# A nanobody against V-type ATP synthase subunit F

The target was subunit F of a bacterial V-type ATP synthase, part of the enzyme's central rotor. Its site was a largely nonpolar surface built from helices, strands and adjoining loops.

Target sequence: MKLAIIGERDFIWGFKGVGFSIFPVSDSSQVARALDAIGKGDYSLVYITETFAKAFLEKIDEVSKMAKVDITIIPGIQEKKLGLEKLRKIAIRAVGADIFSESQGVG

Starting nanobody: DVQLVESGGGLVQPGGSLRLSCAASGDVRPIIKAGWYRQAPGKQRELVATIDMFGLTKYADSVKGRFTISRDNAKNTVYLQMNSLRPEDTAVYYCNAIILLRRGDVGDYWGQGTLVTVSS

Computed backbone of the complex, before any changes:
């Protein structure tokens, strides 16, 4: 069973230790390539941050139907730094700090 | 190994309330995403509600405003509070969870189901 997360590198990197495939993006071309990779893979659950999902809603729906994958938009990030800290704390509480701290480079 | 155990089902009158619980046991690991599904006789299984590690929830239109999903991470337990129950809510309710395993792998688990009957 494969999981992926698409978004800002500083936010998503720690999820590698949880078992997510990491798709760091900073522009539209990177998002398009990540979604293409999702469509070709065997992913069951994919998260994408709202910042990058907004311009790709049609593509997300298309990939979700074609690949039969659940793509969930992480909403509600108005201030990037504050929103990322809140989401990170929620995830650490859910999965444990030890897993998060061991995330670098674990493949 | 991990086992999901549902409880809280039963017989209740229309308008009543029930609280379902789904406890993960065994070598307890974090729940990434969990949900409740239901299957009425002669119908396909349908999604009722989900909650994930971010606290994001989703609800079927038929239960929105009446049902509330929640989780207790310390107990590795997921709850479904069902209020204003209707005869149409009669079904077997199944818990589903995606749980983190050792070595960064995840598992997809289902409970055995708990029967909810809403009848006069």
């Amino acid at each position: 069973m494969k999981l992926a997360i698409i978004g800002e590198r500083d936010f998503i990197w720690g999820f590698k230790g949880v078992g997510f495939s990491i798709f760091p993006v900073s522009d539209s071309s990177q998002v398009a390539r990540a979604l293409d990779a999702i469509g070709k893979g065997d992913y069951s659950l994919v998260y994408i941050t709202e910042t990058f999902a907004k311009a790709f809603l049609e593509k997300i729906d298309e990939v979700s139907k074609m690949a039969k994958v659940d793509i969930t938009i992480i909403p509600g990030i108005q201030e990037k730094k504050l929103g990322l800290e809140k989401l990170r704390k929620i995830a650490i509480r859910a999965v444990g700090a030890d897993i998060f701290s061991e995330s670098q480079g674990v493949g | 190994d991990v086992q999901l155990v549902e409880s809280g089902g039963g017989l209740v009158q229309p308008g009543g309330s029930l609280r379902l619980s789904c406890a993960a046991s065994g070598d307890v690991r974090p729940i990434i995403k969990a949900g409740w599904y239901r299957q009425a006789p002669g119908k396909q299984r349908e999604l009722v509600a989900t909650i994930d590690m971010f606290g994001l929830t989703k609800y079927a239109d038929s239960v929105k405003g009446r049902f509330t999903i929640s989780r207790d991470n310390a107990k590795n337990t997921v709850y479904l509070q069902m209020n204003s129950l209707r005869p149409e809510d009669t079904a077997v309710y199944y818990c589903n969870a995606i749980i983190l395993l050792r070595r960064g792998d995840v598992g997809d688990y289902w409970g055995q189901g708990t029967l909810v009957t809403v009848s006069s």

Numbering runs sequentially along each chain, without an antibody scheme. Nothing here was measured: the structures were predicted, and every binding outcome was inferred from them.

Initially, the binder's CDR1 met target V18, F20, L45, D70 and V95. CDR2 lay against target F11, F15, Y47 and their neighbors, while CDR3 reached target M1, L3, V18 and I99. Each step mutated the reference, meaning the best design so far.

## Step 1: L56R

After L56R, the binder was predicted to hold the target far more loosely than the reference did. In CDR2, L56 had rested against target P75, whereas the variant could not be placed reliably. A long, charged arginine was probably a poor partner for the nonpolar proline ring. Leucine stayed.

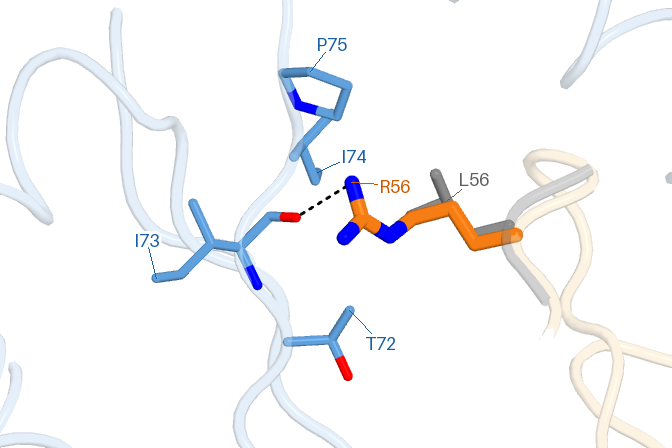
L56R near target I74 and P75, with the old side chain gray, the new one orange and target residues blue. In every panel, a dashed line is a polar contact in that particular model; some don't hold up in repeat predictions, and the text doesn't count them.

## Step 2: D52I + M53I + F54Y + K58H

Making D52I + M53I + F54Y + K58H sent predicted binding sharply down. These CDR2 mutations removed the aspartate that hydrogen-bonded to target Y47 and the lysine paired with target D70. They also put a branched side chain and a hydroxyl where M53 and F54 had met nonpolar target residues, including F15. No dependable pose remained to separate these effects, and the set was dropped.

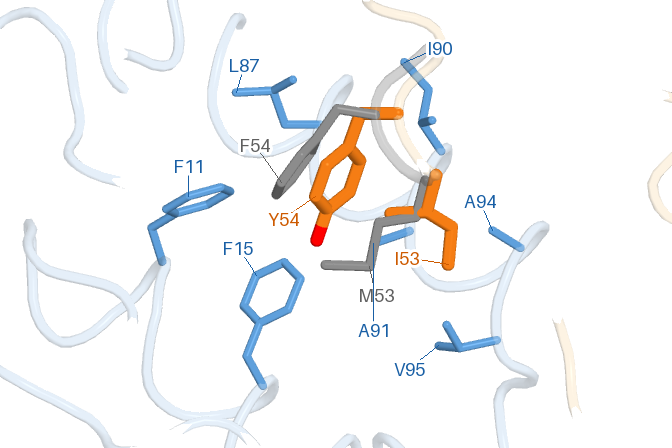
F54Y and M53I overlaid on the reference pose, near target F11, F15 and L87.

## Step 3: R102G + R103S + G107H + D108L

The R102G + R103S + G107H + D108L variant gained predicted affinity. In CDR3, neither arginine had made steady contact, nor did their replacements, while H107 and L108 only grazed target M1, which D108 had touched. The new contacts arose elsewhere: binder V106 formed a backbone hydrogen bond with target M1, I32 reached target L3, and P30 reached target I99. The loop may have settled better, though no single mutation could be credited. This became the reference.

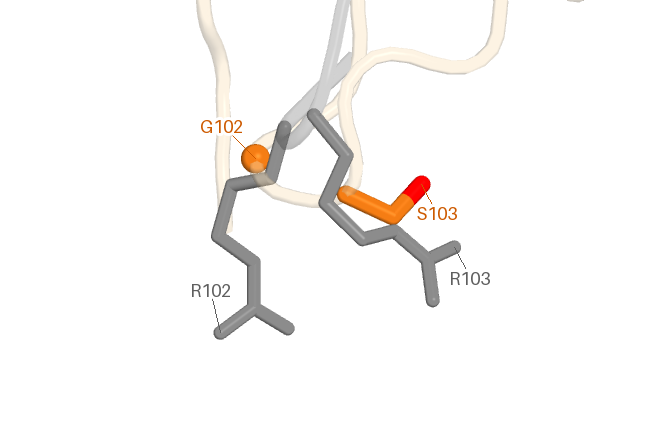
R103S and R102G, with no target residue close enough to draw.

## Step 4: D52L + F54M + K58N + H107L

Adding D52L + F54M + K58N + H107L made modelled binding much weaker, and the variant's position became uncertain. Binder K58 and H107 had been only marginal contacts in the reference. The likelier costs were losing the D52 hydrogen bond to target Y47 and replacing the F54 ring, nestled among target F11, F15, I74 and L87, with a flexible chain. None was kept.

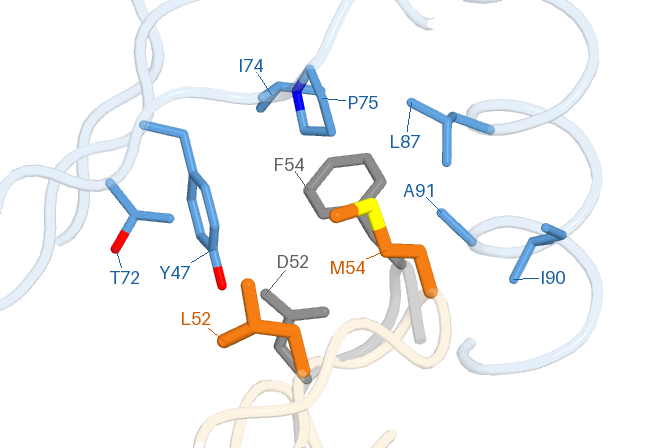
F54M and D52L overlaid on the reference pose, near target Y47, I74 and L87.

## Step 5: K33R + F54P + L56K

With K33R + F54P + L56K, the predicted hold was far looser, and no trustworthy complex emerged. Arginine preserved the charge that binder K33 offered target D70. Proline, however, could hardly fill the space of F54 and would constrain the CDR2 backbone, while lysine again brought a charge beside target P75. Either could have done the damage, and the reference stood.

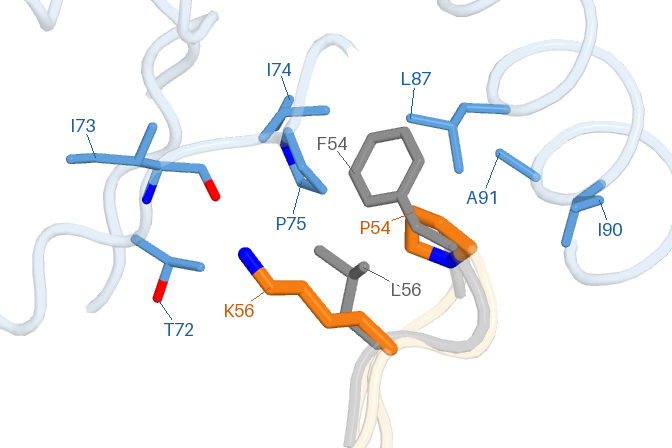
F54P and L56K overlaid on the reference pose, near target I74, P75 and L87.

## Step 6: L100S

Making L100S raised predicted binding. In CDR3, leucine had simply leaned on target V18. Serine kept that contact and added a hydrogen bond to the V18 backbone, although binder P30 lost touch with target I99. A small hydroxyl-bearing side chain apparently suited this spot because it could satisfy a main-chain polar group. S100 was carried forward.

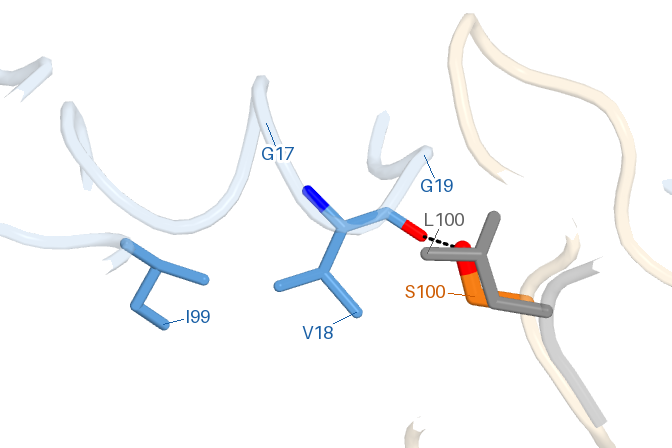
L100S beside target G17, V18 and G19.

## Step 7: D52L + G55T + L56I + H107Q

The D52L + G55T + L56I + H107Q variant lost much of its predicted affinity and had no well-defined placement. Leucine at binder position 52 could not hydrogen-bond to target Y47, and isoleucine altered the shape presented to target P75. G55 had made no steady contact, but its flexibility may have helped CDR2 turn; H107 had only brushed target M1. The set was discarded.

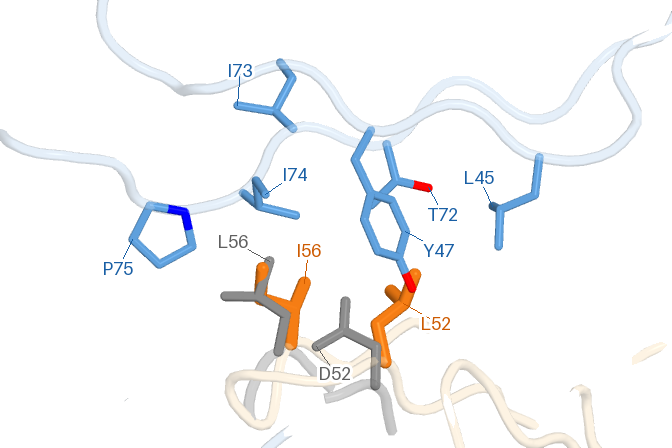
L56I and D52L near target Y47 and P75.

## Step 8: F54L + I98L + S100F

Adding F54L + I98L + S100F weakened computed binding greatly, leaving the pose unresolved. Leucine offered less surface than F54 to the target's aromatic cluster, and binder position 98 changed shape beside target M1. Phenylalanine at 100 replaced the hydroxyl bonded to the target V18 backbone with a bulky ring. Hydrophobicity alone seemed insufficient, and the reference was retained.

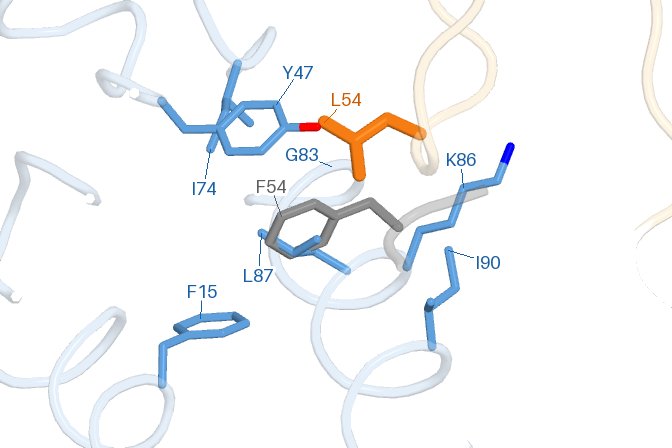
F54L near target F15, Y47, I74 and L87.

## Step 9: V106L

After V106L, the modelled hold was looser than the reference's. This CDR3 position kept its backbone hydrogen bond to target M1 and its contact with L3, but traded nonpolar contact with M1 for G19. Binder I32 also lost target L3, and S100 fitted less closely against target V18. The longer side chain probably disturbed its neighbors, so valine stayed.

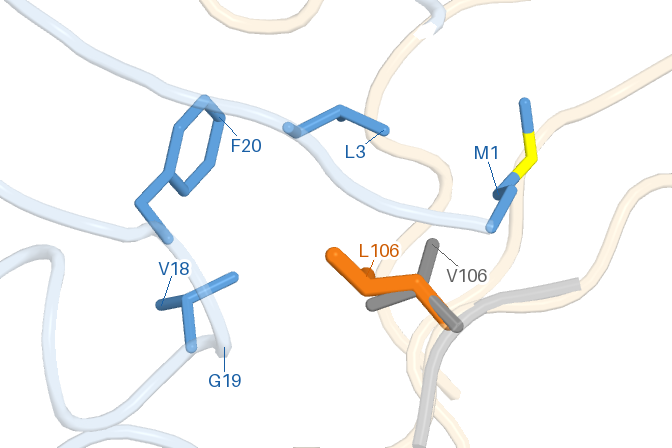
V106L among target M1, L3 and G19.

## Step 10: P30V + K33P + K58S + I98V

Making P30V + K33P + K58S + I98V lowered predicted binding steeply, and the binder shifted. Its position 30 moved from target V95 to V18, S58 made no steady contact, and V98 still met target M1. P33 touched target L45 but could not form the salt bridge with D70. The D52 bond to target Y47, the F54 contact with target L87 and the I32 contact with target V18 also vanished, suggesting a wider loss of fit. Nothing was kept.

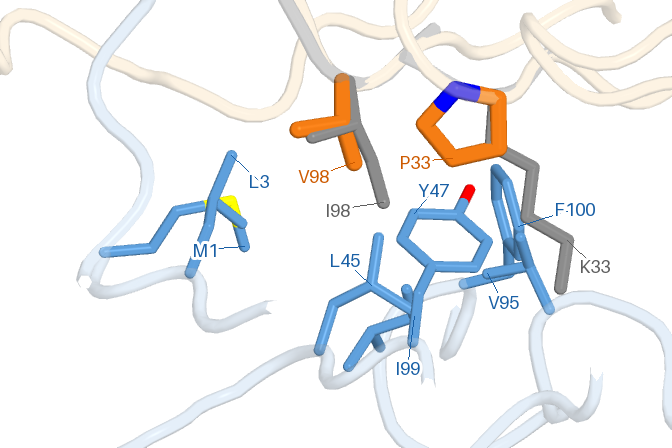
K33P and I98V near target M1, L3 and L45, with the old binder overlaid on the new pose.

## Step 11: P30R + D52M + F54W + I98M

The P30R + D52M + F54W + I98M variant suffered a large predicted loss of affinity and could not be positioned with confidence. It put a charge where binder P30 had met target V95, gave up the hydrogen bond to target Y47, enlarged the ring at 54 and changed the partner of target M1. The cause could not be assigned, though every replacement of D52 so far had accompanied a steep fall. The reference stood.

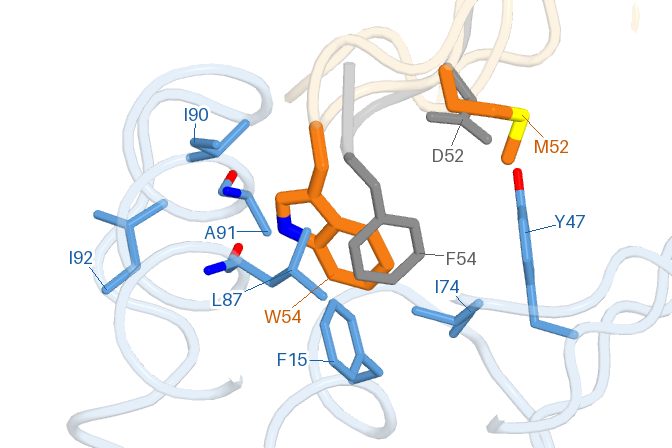
F54W and D52M overlaid on the reference pose, near target F15, Y47 and L87.

## Step 12: I32F + K58R + I98F

Adding I32F + K58R + I98F made expected binding weaker and moved the binder. F32 exchanged target V18 for V95 and made a backbone hydrogen bond to Y47, R58 bonded to the target I73 backbone, and F98 left target M1 for S44, L45 and D70. Meanwhile, binder D52 and S100 lost their hydrogen bonds to target Y47 and V18. The larger side chains apparently imposed a different fit whose new contacts did not repay the losses, and they were dropped.

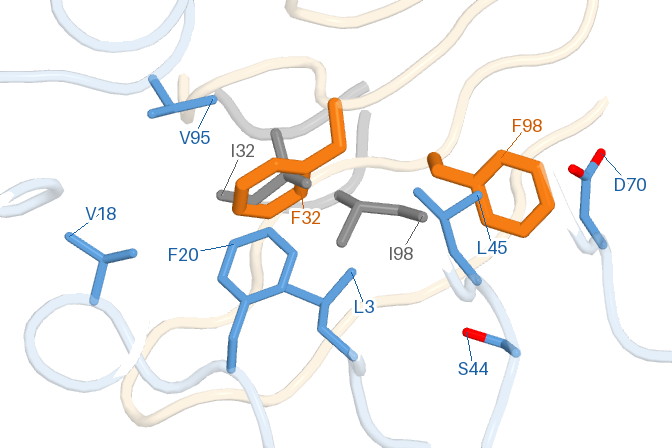
I32F and I98F near target L3, F20, L45 and D70.

## Step 13: I31L + F54W + G104K + L108I

With I31L + F54W + G104K + L108I, the binder was predicted to hold on more loosely. W54 stayed in the nonpolar cluster, reaching target I5 but losing F11 and A91. Binder L31 and K104 made no steady contact, and I108 only skimmed target M1. Although K58 regained its salt bridge to target D70 and S103 bonded to target G17, V106 lost its backbone bond to target M1. Tryptophan could evidently be accommodated, but this combination was set aside.

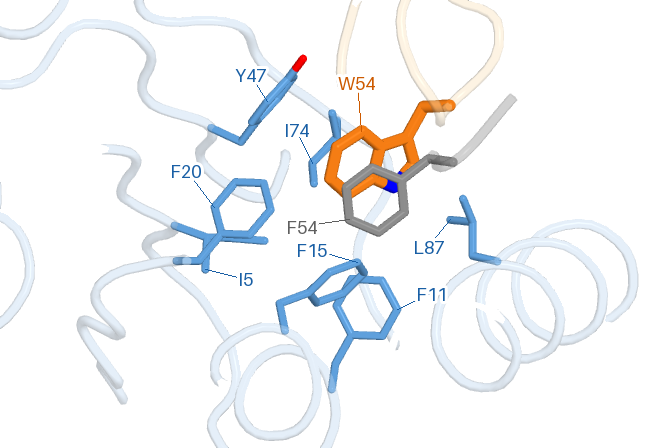
F54W among target I5, F11, F15 and Y47.

## Step 14: K33E + F54W + G104T + H107L

Making K33E + F54W + G104T + H107L drove computed binding far down, with no credible pose. Binder positions 104 and 107 had been peripheral, and W54 had found a place in the previous step. Suspicion therefore fell on K33E, which replaced the salt-bridge partner of target D70 with a like charge, although it was not tested alone. The reference was unchanged.

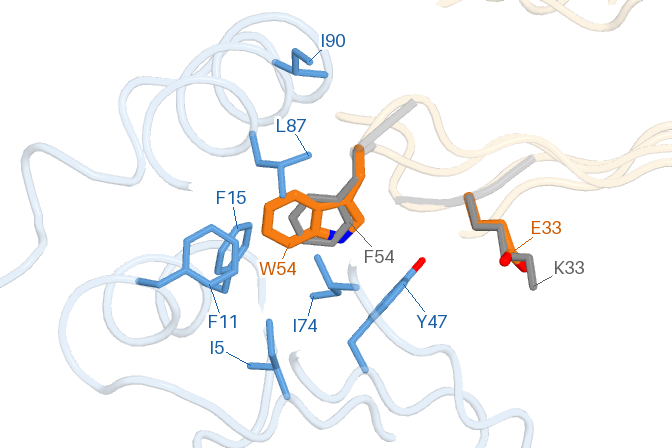
F54W and K33E overlaid on the reference pose, near target F11, F15 and Y47.

## Step 15: G104R

The G104R variant kept about the same predicted affinity. In CDR3, glycine had brushed target G19, and arginine found no steady partner. Binder P30, N73 and S103 picked up contacts with target V18, A94 and G17, respectively, without a clear benefit. The position appeared tolerant, but the reference was not replaced.

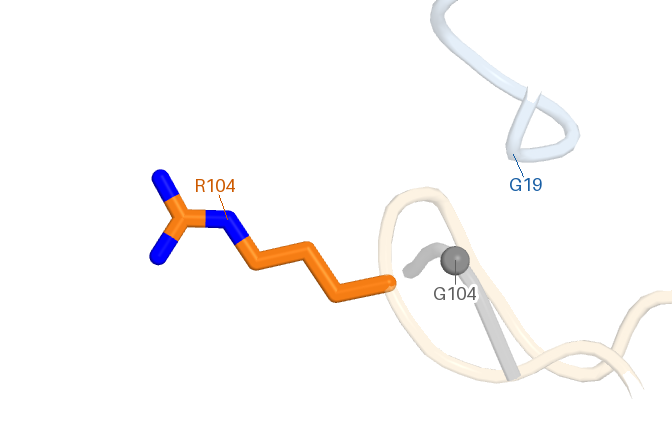
G104R near target G19.

## Step 16: R29L + P30L + G104R

Adding R29L + P30L + G104R made predicted binding tighter. In CDR1, R29 had lacked a steady partner, whereas L29 lay against target V18 and A94. L30 met target V18 and L87, where proline had met V95. R104 stayed unengaged, S103 touched target G17, and binder I32 lost target V18 while V106 lost its bond to target M1.

Since G104R alone had been neutral, the gain probably came from the leucines covering nonpolar helical surface, though their shares were not separated. All three mutations entered the reference.

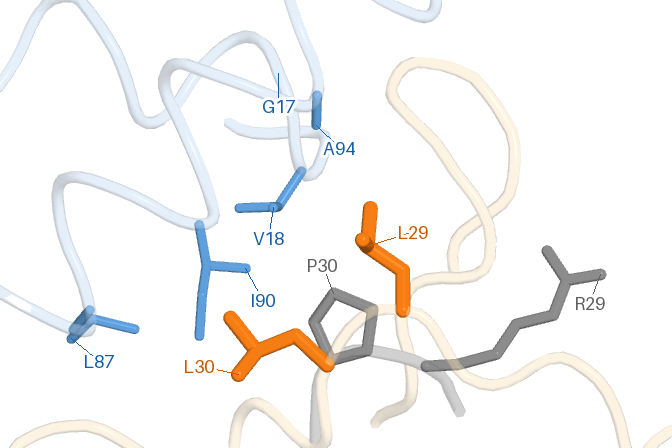
R29L and P30L near target V18, L87 and A94, with the old binder overlaid on the new pose.

## Step 17: I32W + M53L + S100I + S103H

After I32W + M53L + S100I + S103H, the modelled hold was far looser and the pose indeterminate. Tryptophan may have crowded target L3 and F20, while leucine changed the fit against target F15 and L87. The binder also lost the hydroxyls of both serines, which had hydrogen-bonded to the target's V18 backbone and D98. The culprit remained unclear, and the set was rejected.

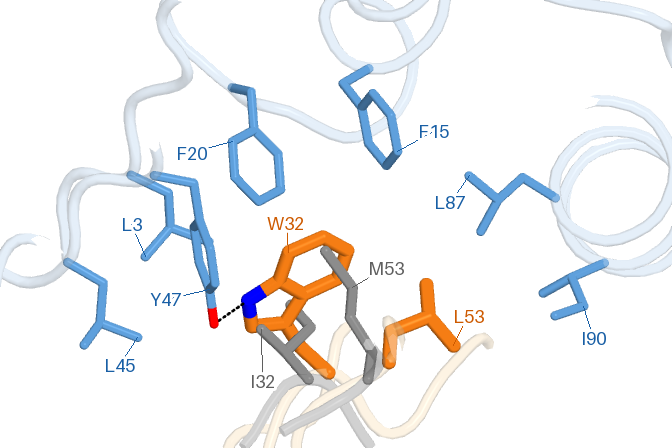
I32W and M53L near target L3, F15, F20 and L87.

## Step 18: L101G + G102R + D105E

Making L101G + G102R + D105E left predicted binding about where it was. These CDR3 positions had at most grazed the target, and none of the replacements engaged it steadily. Binder R104 took over a contact with target G17 from S103, and V106 recovered its bond to target M1. The reference was kept.

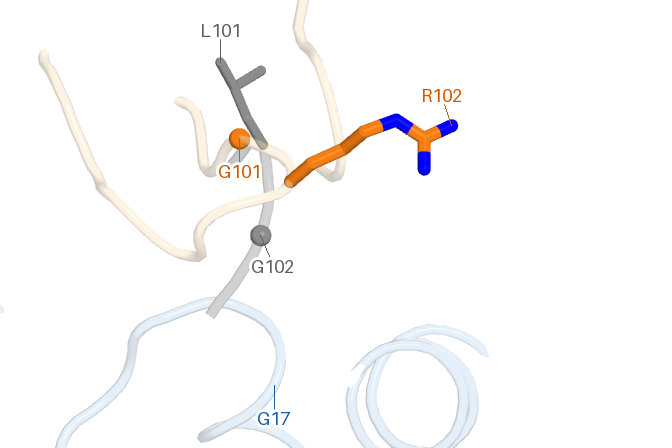
G102R and L101G near target G17.

## The final design

The best design came from step 16 and was predicted to bind far better than the starting nanobody, with a confidently modelled interface. It carried R29L + P30L + L100S + R102G + R103S + G104R + G107H + D108L.

Final sequence: DVQLVESGGGLVQPGGSLRLSCAASGDVLLIIKAGWYRQAPGKQRELVATIDMFGLTKYADSVKGRFTISRDNAKNTVYLQMNSLRPEDTAVYYCNAIISLGSRDVHLYWGQGTLVTVSS

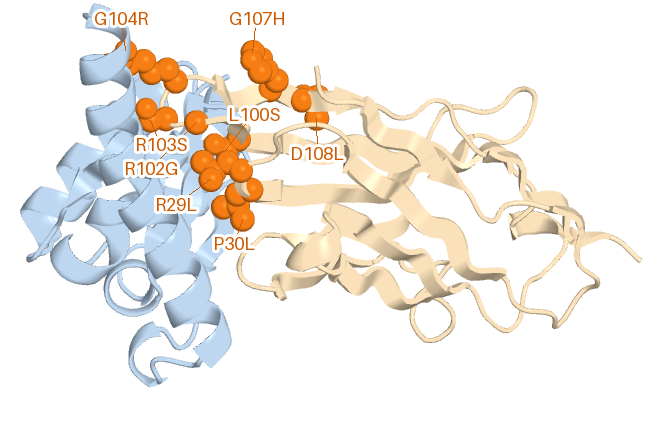
The final complex, with the target pale blue, the binder pale orange and the side chains that differ from the start as orange spheres.

## What this target wants from a binder

The predictions favored a closely fitted nonpolar core. Binder F54 sat among target F11, F15, Y47, I74, L84 and L87, flanked by M53 against target F15 and F20 and by L56 against target P75. Leucines at binder positions 29 and 30 extended the coverage to target V18 and A94. Compact aliphatic side chains, I32, I98 and V106, suited the area around target M1 and L3.

They also favored specific polar partners: a positive charge at binder position 33 for target D70, aspartate at 52 for target Y47, and serine at 100 for the target V18 backbone. Binder S103 added bonds to target G17 and D98, while positions 101, 102, 104 and 105 appeared permissive.

The clearest changes to avoid, by these predictions, were arginine at 56 and leucine at 106, each tested alone. Evidence from combined mutations also argued against replacing D52 or F54, removing the positive charge at 33, and adding bulk at 32, 98 or 100.